The target was the DNA mismatch repair protein MutT from Bacillales.

Target sequence: MKPRAGIILIQDGKLALIRRNKRGRTYYVVPGGGIEEGETKEEAALREAKEELGVEVQIVKEVATLYKERTHYYFLVEMKGGVFGTGEGEEMVNPSPQKGTYTPIWMDVFRLPRLSDFRPSEILPIVMNES

Starting minibinder sequence: MSKLEKLFEKVKPYAKKGGKYIILLRGKPLPEILPSRGIIDWKAGNLTALLRENTVYIIESKKDEKVILIVKFENEEDAKKFIEEVKKAFKELQ

In silico complex, binder last:
């Protein structure tokens, strides 16, 4: 299965997330997506930040790898440009009932331990440490 | 690649075969991640391995950060087998 790259972007004690609403269910995911053919995991992280959040980022370091049905790589990043919330990725501009909505938000990192549906919960210790 | 990352590449098939949950973390020390005690305590240089509740924790302590492998197994027997494969692979990398 195609591996995925995600980003951890923290500013002023808040984590950048995508709020999903799908069939009345709200949950929060770390921005990211599949690593495309011919693309490095780092390149995918940069591309997904632009597509989902509208921001240009610089990778600080790779902070986690989750080995599930597919491999998920996570990078700590710093914002270096763009305007948060202006991403024009296909999922952002062409929503469908089957996929639901994708809304970029800033969430206070101290809310995350109490959040019932934050994904992936495995990276929470890294987020708390880097905040 | 860190020492633990190289070690994991050699033992990854054993982790995937028996493991339900595999995480590799990199960062500054986070005391709440690590168990205070475990059933098996193996140390080799800057590597420490612990087993608690069918979960293997392998910690590489570096100057300014840790690399931590966490593998949760269905049962203690599989977790112990995994630790033995880690020990074997470590000797081969020496």
């Amino acid at each position: 299965m195609k591996p995925r790259a995600g980003i951890i972007l923290i500013q002023d004690g808040k984590l950048a997330l995508i709020r999903r609403n799908k069939r009345g269910r709200t949950y929060y995911v770390v921005p990211g997506g599949g690593i495309e053919e011919g693309e490095t995991k780092e390149e995918a992280a940069l591309r997904e930040a632009k597509e989902e959040l509208g921001v240009e980022v610089q990778i600080v370091k790779e902070v986690a790898t989750l080995y599930k049905e597919r491999t998920h790589y996570y990078f700590l990043v710093e914002m270096k440009g763009g305007v948060f919330g202006t991403g024009e990725g296909e999922e952002m501009v062409n929503p469908s009932p089957q996929k639901g909505t994708y809304t970029p938000i800033w969430m206070d990192v101290f809310r995350l331990p109490r959040l019932s549906d934050f994904r992936p919960s495995e990276i929470l210790p890294i987020v708390m440490n880097e905040s | 690649m860190s020492k633990l990352e190289k070690l994991f590449e050699k033992v990854k098939p054993y982790a995937k075969k028996g493991g339900k949950y595999i995480i590799l973390l990199r960062g500054k020390p986070l005391p709440e991640i690590l168990p205070s005690r475990g059933i098996i305590d193996w140390k080799a240089g800057n590597l420490t391995a612990l087993l608690r509740e069918n979960t293997v924790y392998i910690i590489e302590s570096k100057k300014d950060e840790k690399v931590i492998l966490i593998v949760k197994f269905e049962n203690e027997e599989d977790a112990k087998k995994f630790i033995e494969e880690v020990k074997k692979a470590f000797k081969e990398l020496q």

All structures and binding effects described here were computed, and none was measured.

Predicted engagement of the target by the p.Leu25Asn + p.Leu30Ile variant waned sharply. In the starting binder, Leu25 on the first strand and Leu30 in the following loop both rested against Ile126 of a target helix, with Leu30 also reaching Asn129. The variant could not be placed reliably on the target. Polar asparagine may have suited that greasy spot poorly, though the two replacements were not separated. The starting sequence remained the working design.

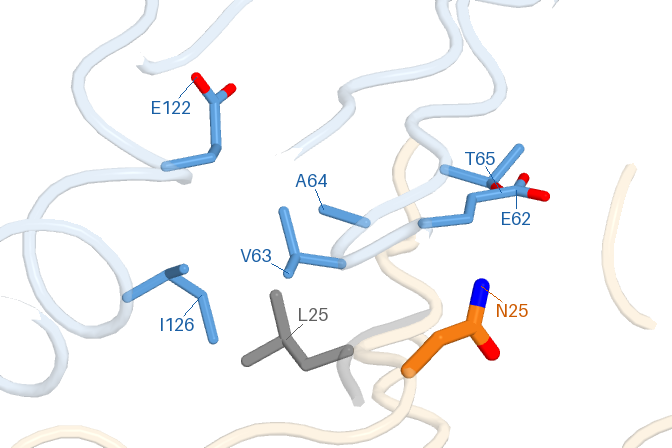
Binder p.Leu25Asn, laid onto the earlier pose near target Glu122 and Ile126, with the old side chain gray, the new one orange and target residues blue. Dashes in these pictures mark polar contacts in a single prediction; the description keeps to bonds found in a majority of the models.

For p.Leu30Gln, the computed verdict on binding was neutral. Glutamine gave up leucine's contact with target Ile126 but still lay against Asn129, suggesting that this loop position did not depend on a hydrocarbon side chain. It was not retained.

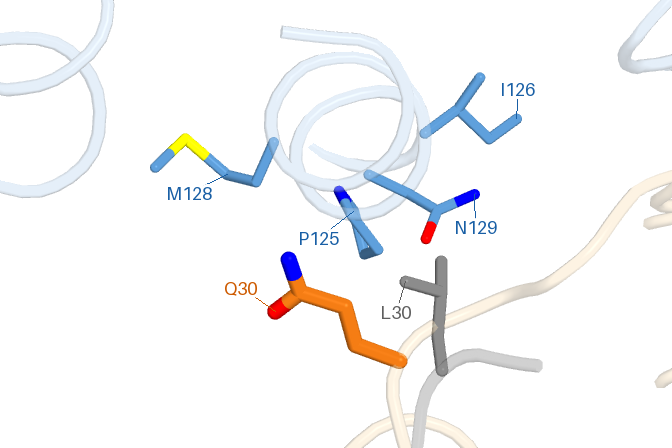
Binder p.Leu30Gln with target Pro125, Ile126, Met128 and Asn129.

When p.Ile22Lys + p.Ile23Arg was introduced, modelled binding weakened greatly. Binder Ile22, just before the first strand, had hydrogen-bonded backbone to backbone with target Tyr67 and leaned against it, while Ile23 had touched target Glu122. An arginine might have paired with that glutamate, but no dependable complex emerged. Exchanging two compact hydrophobic groups for flexible cations probably cost too much packing, and the pair was dropped.

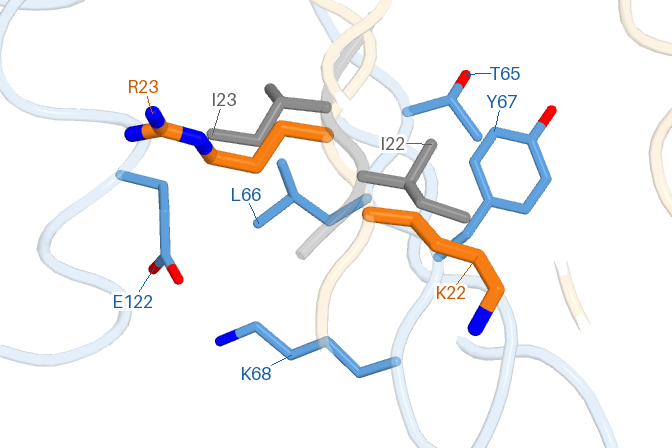
Binder p.Ile22Lys + p.Ile23Arg with target Leu66, Tyr67 and Glu122.

The combination p.Ile22Arg + p.Lys28Arg + p.Leu30Lys was expected to lower affinity severely. It put charges in place of the binder's isoleucine at target Tyr67 and its leucine at Ile126 and Asn129; loop residue Lys28 had only grazed Asn129. The binding arrangement became uncertain, so the damage could not be apportioned, although Ile22 had again been lost. The variant was discarded.

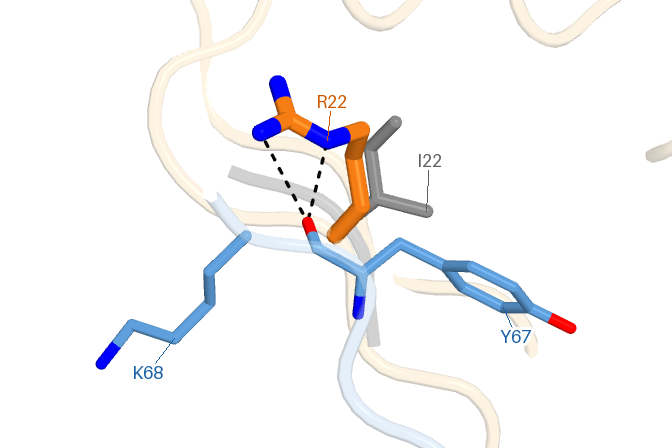
Binder p.Ile22Arg with target Tyr67 and Lys68.

The variant p.Ile23Lys + p.Gly27Trp + p.Leu30Lys was classed by prediction as affinity-reducing. Lysines replaced the binder's hydrophobic contacts with target Glu122 and Ile126, and a bulky indole replaced a strand glycine that had brushed target Lys61. Either lost packing or crowding was plausible, but without a trustworthy model of the complex neither could be established. The working design stood.

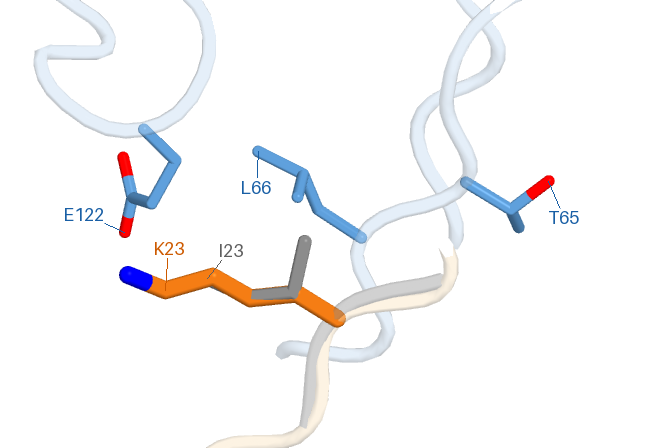
Binder p.Ile23Lys with target Thr65, Leu66 and Glu122.

Modelled engagement of the target by the p.Tyr21Asn variant intensified. The binder's loop tyrosine had lain against target Glu122, whereas asparagine scarcely reached it. Reduced contact did not itself explain the gain, though a small polar amide may have been an easier neighbor for a carboxylate than a large ring. This variant became the working design.

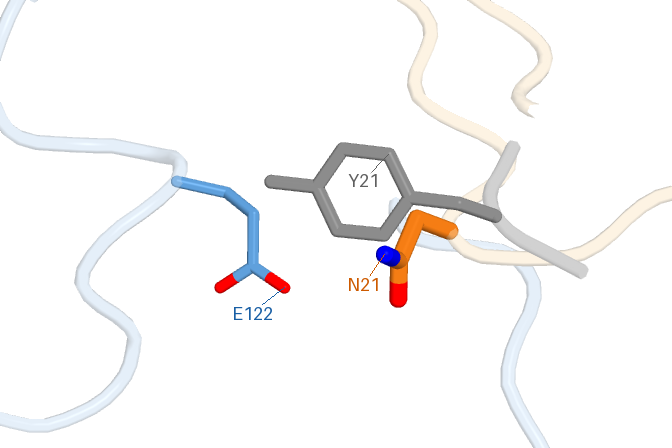
Binder p.Tyr21Asn with target Glu122.

For p.Ile22Arg + p.Leu24Met + p.Arg26Glu, the predicted verdict was strongly unfavorable. Binder residues 22, 24 and 26 had formed backbone hydrogen bonds to target Tyr67, Thr65 and Val63, pairing with the target's strand as in a β-sheet. Arg26 had also made a salt bridge to target Glu62, which a glutamate would be expected to repel. That reversal or the loss of Ile22 could have explained why no clear binding mode survived. Nothing was kept.

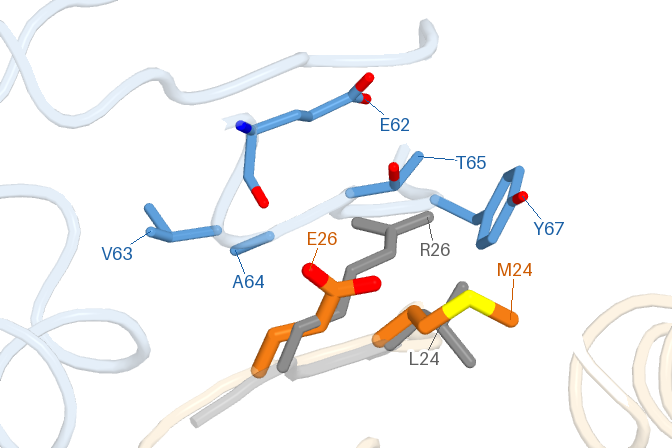
Binder p.Arg26Glu + p.Leu24Met with target Glu62, Val63, Thr65 and Tyr67.

With p.Ile22Ala + p.Leu25Ala + p.Lys28Glu introduced, computed binding fell steeply. The alanines cut back the binder side chains that had covered target Tyr67 and Ile126, and Lys28 had by then been making a backbone hydrogen bond to target Asn129. The variant found no well-defined position, perhaps because methyl groups buried too little surface, and it was set aside.

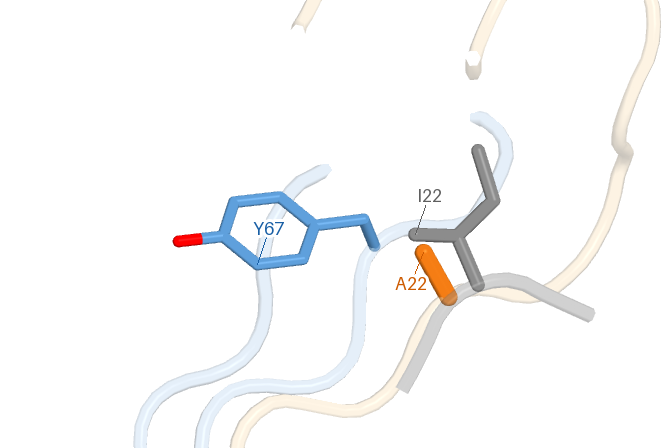
Binder p.Ile22Ala with target Tyr67.

The set p.Phe8Trp + p.Lys16Glu + p.Ile33Val was expected to leave affinity essentially intact. On the binder's first helix, Trp8 preserved phenylalanine's packing against target Tyr67 and added a hydrogen bond, while Glu16 skimmed that tyrosine where lysine had made no lasting contact. In the loop, Val33 met target Pro125 as isoleucine had. The extra hydrogen bond came with no net advantage, and the set was not adopted.

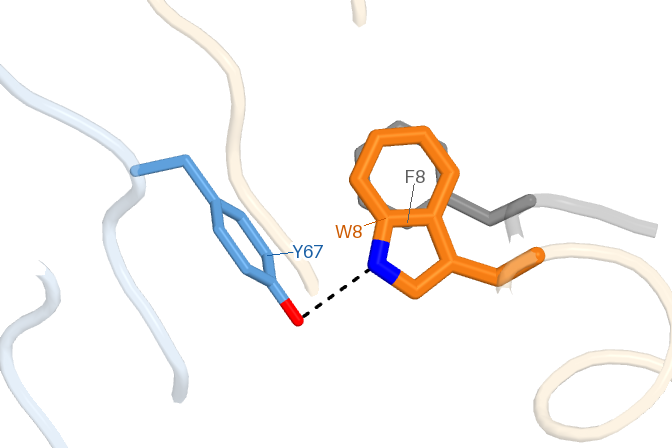
Binder p.Phe8Trp with target Tyr67.

The variant p.Ile23Val + p.Leu24Lys fell into the affinity-enhancing class in the calculations. Binder Val23 kept isoleucine's contacts with target Leu66 and Glu122. Lys24 preserved the backbone bond to target Thr65 and now packed against it too, and binder Asn21 gained a hydrogen bond to Glu122. The smaller valine may have let the strand settle, or lysine's long stem may have helped; their contributions were not separated. Both entered the working design.

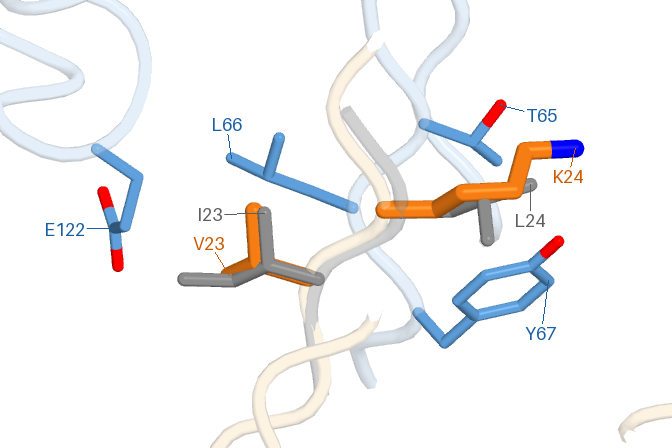
Binder p.Leu24Lys + p.Ile23Val with target Thr65, Leu66, Tyr67 and Glu122.

Predicted engagement by the p.Thr55Ile variant waned. Neither residue at this site on the binder's fourth strand touched the target consistently, yet binder Lys28 lost its backbone bond to target Asn129, and Leu30 lost contact with target Met128. The effect was presumably indirect, passed through the fold to that loop. Threonine was retained.

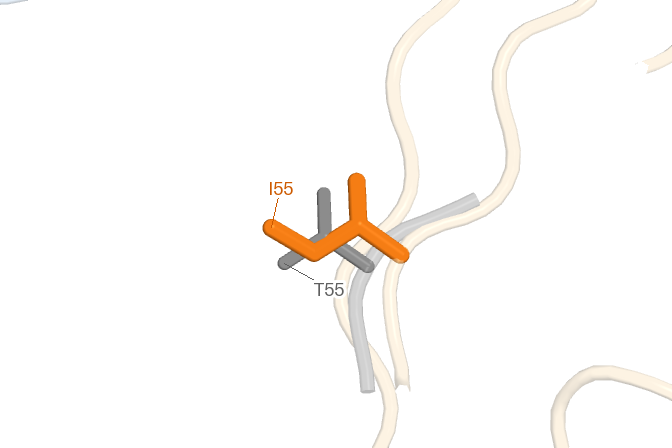
Binder p.Thr55Ile, with no target residue close enough to be drawn.

For p.Lys16Met, the modelled verdict was neutral. Methionine on the binder's first helix made glancing contact with target Tyr67, which lysine had not steadily reached, while binder Leu30 slipped off target Met128. Such peripheral changes seemed to matter little, and the working design was left alone.

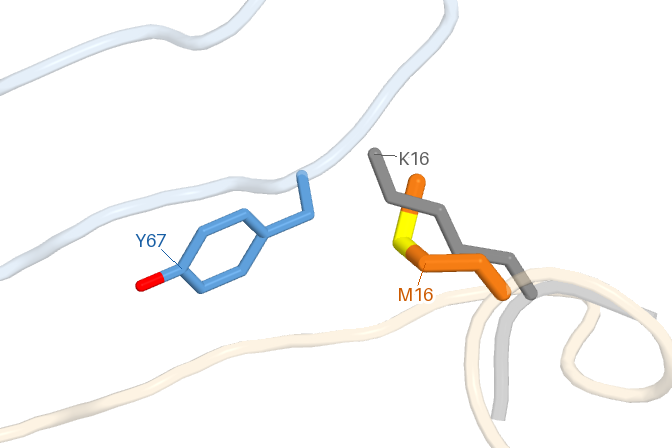
Binder p.Lys16Met with target Tyr67.

Introducing p.Ile22Val + p.Asp78Glu weakened predicted binding drastically. Both replacements were conservative, yet the complex could no longer be modelled with confidence. Asp78, on the binder's second helix, had made no stable target contact, so suspicion fell on the shortened side chain facing target Tyr67. Neither was kept.

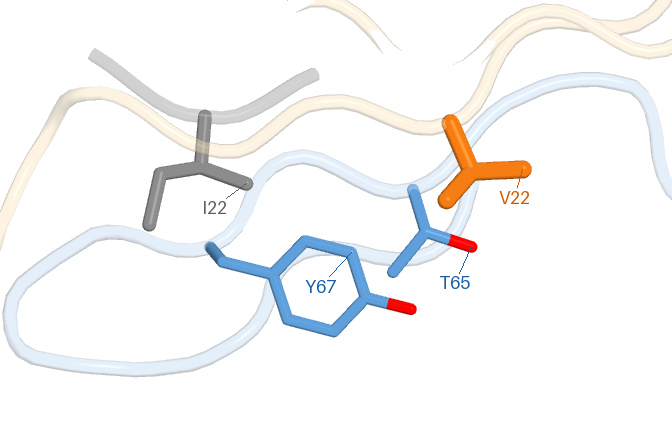
Binder p.Ile22Val, laid onto the earlier pose, with target Thr65 and Tyr67.

The pair p.Lys24Phe + p.Glu65Phe was expected to lower affinity substantially. Binder Phe24 held the backbone bond to target Thr65, but its packing shifted from that residue to Tyr67. The binder's loop residue 65 lost its faint contact with target Lys61. Elsewhere, binder Arg26 and Pro29 gained hydrogen bonds to target Thr65 and Asn129, while Leu30 left Met128. These mixed changes did not account for so large a decline, and the pair was rejected.

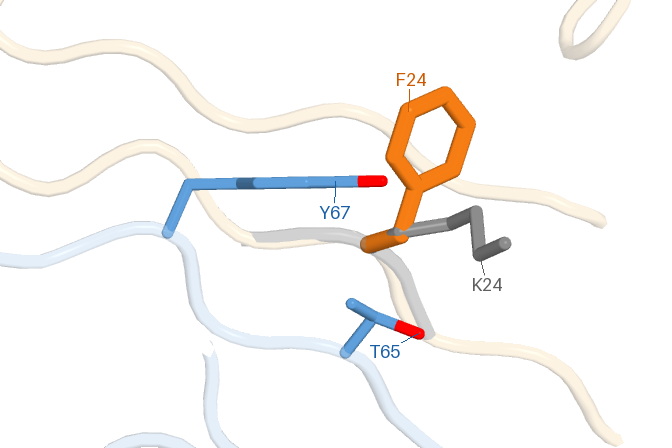
Binder p.Lys24Phe with target Thr65 and Tyr67.

The calculations classed p.Phe8Leu + p.Ile22Val + p.Ile68Leu as strongly affinity-reducing. Binder Phe8 and Ile22 had both pressed on target Tyr67, and both were made smaller; Ile68, on the binder's fifth strand, lay outside the interface. No credible docking remained, consistent with an eroded seat for the tyrosine ring. The working design was unchanged.

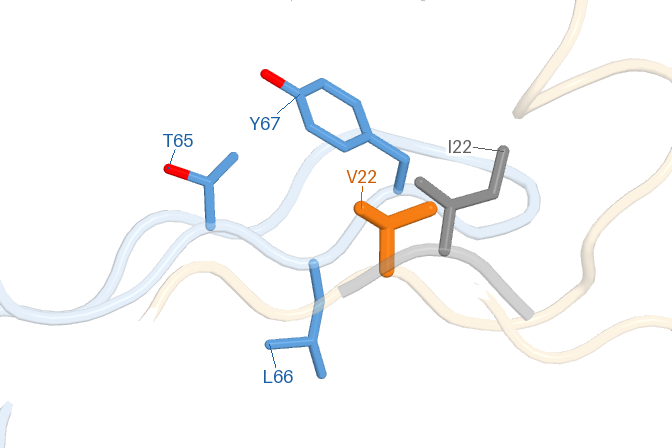
Binder p.Ile22Val with target Thr65, Leu66 and Tyr67.

Computed engagement by the p.Phe8Tyr + p.Arg26Met + p.Leu30Val variant diminished. Binder Tyr8 still met target Tyr67, and Met26 kept the backbone bond to Val63 while extending its packing to Glu62 and Ala64. Val30, however, hardly reached target Asn129, where leucine had covered Pro125, Met128 and Asn129. The shorter loop residue or the missing positive charge near Glu62 may have outweighed the added packing. The variant was not pursued.

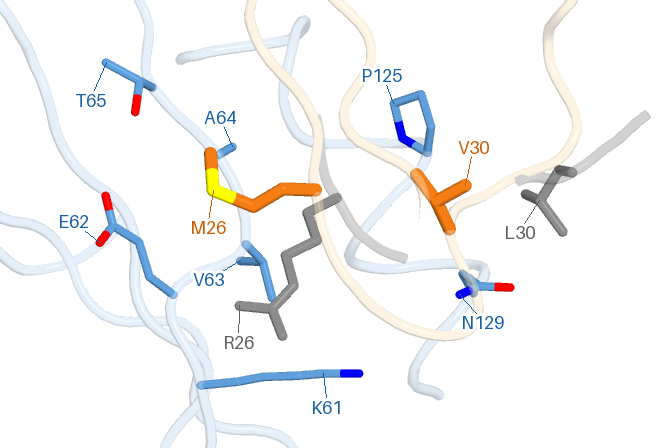
Binder p.Arg26Met + p.Leu30Val with target Glu62, Val63, Ala64, Pro125 and Asn129.

For p.Ile22Val alone, the predicted verdict was heavily unfavorable. Valine retained both the backbone bond and the packing with target Tyr67, but neighboring binder Asn21 lost its hydrogen bond to target Glu122. Isoleucine's one extra carbon apparently mattered to the seating of this segment. Its removal could by itself have accounted for the losses in both earlier variants carrying Val22, and Ile22 stayed.

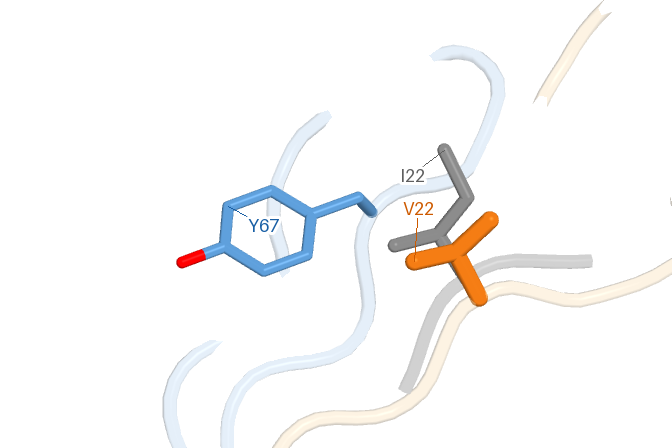
Binder p.Ile22Val with target Tyr67.

Once p.Asn21Tyr + p.Leu25Val + p.Arg26Ser was introduced, modelled binding dropped steeply. The changes removed the binder amide that had bonded to target Glu122 and shortened the side chains against Ile126 and Val63. The variant's placement was unresolved. Restoring Tyr21 undid an earlier predicted gain, and the two truncations probably added to the cost. All three were discarded.

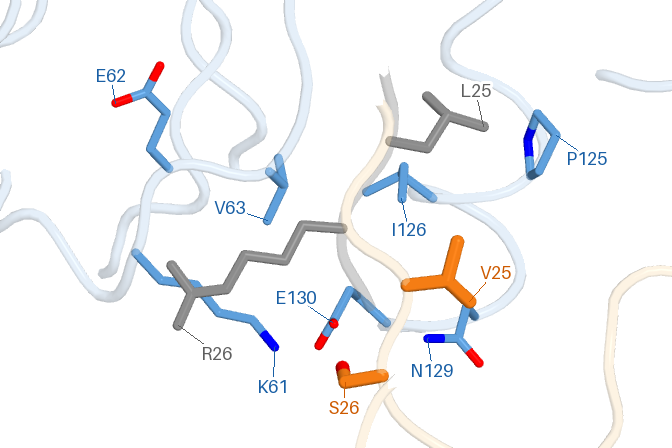
Binder p.Arg26Ser + p.Leu25Val, laid onto the earlier pose, with target Glu62, Val63 and Ile126.

The combination p.Lys24Met + p.Leu25Trp + p.Ile33Thr was expected to raise affinity. Binder Met24 kept the backbone bond to target Thr65 without lysine's packing. Trp25 spanned target Ile126 and Asn129, where leucine had met only Ile126, and Thr33 exchanged packing on Pro125 for a hydrogen bond to Asn129. Elsewhere in the binder, Lys12 came to rest on target Tyr67 and Asn21 on Glu122, Arg26 traded packing on Val63 for a hydrogen bond to Thr65, and Leu30 left Met128. Broader coverage of the target helix was a plausible cause, although no replacement could be credited individually. All three were carried forward.

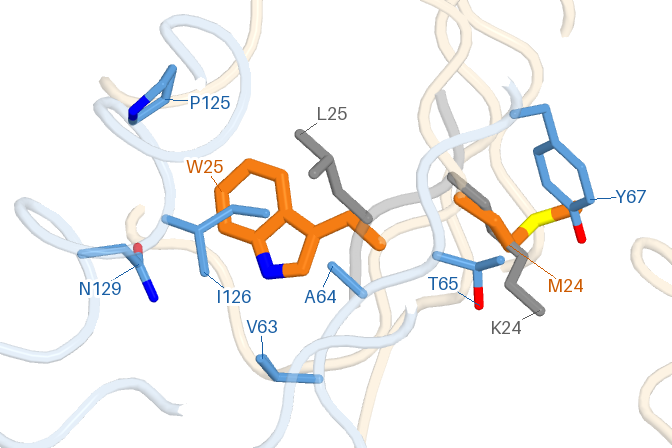
Binder p.Leu25Trp + p.Lys24Met with target Thr65, Ile126 and Asn129.

That variant was the best overall, with a confidently modelled interface and far better predicted binding than the start. Relative to the starting binder, it carried p.Tyr21Asn + p.Ile23Val + p.Leu24Met + p.Leu25Trp + p.Ile33Thr.

Final sequence: MSKLEKLFEKVKPYAKKGGKNIVMWRGKPLPETLPSRGIIDWKAGNLTALLRENTVYIIESKKDEKVILIVKFENEEDAKKFIEEVKKAFKELQ

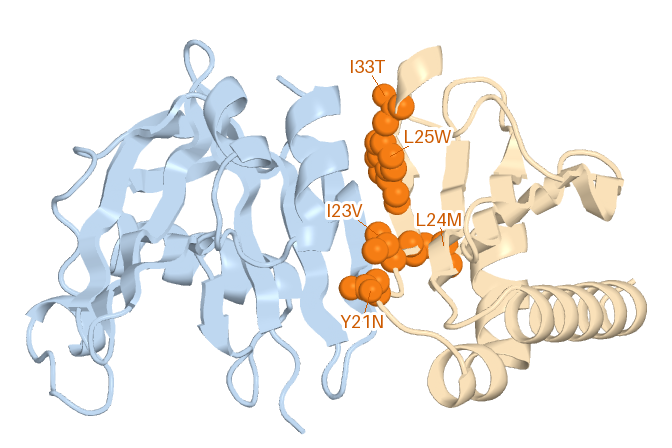
The final complex, with the target pale blue, the binder pale orange and side chains that differ from the start as orange spheres.

The predictions favored a binder that paired with the target's strand, through backbone bonds from positions 22, 24 and 26 to Tyr67, Thr65 and Val63, while covering the neighboring helix. Around target Tyr67 they favored isoleucine specifically at binder position 22, since every variant that changed it fared much worse, and an aromatic ring at position 8. Binder Lys12 and Lys16 supplemented this region by contacting target Tyr67 and the backbone of Lys68, respectively.

Near target Glu122, the models preferred a small polar asparagine at binder position 21 and a compact hydrophobic residue at 23. Flexible lysine or methionine was accommodated at 24, and arginine at 26 featured in every working design. Facing target Ile126 and Asn129, the best predicted arrangement had a large hydrophobic side chain at 25 and a hydrogen-bonding threonine at 33, while position 30 tolerated glutamine as well as leucine.

The clearest changes to avoid, by prediction, were shortening binder Ile22 and putting isoleucine at position 55, away from the interface. On the weaker evidence of combined replacements, the models also disfavored positive charge at 22 or 23, phenylalanine at 24, a smaller or polar residue at 25, lysine or valine at 30, and loss of Arg26.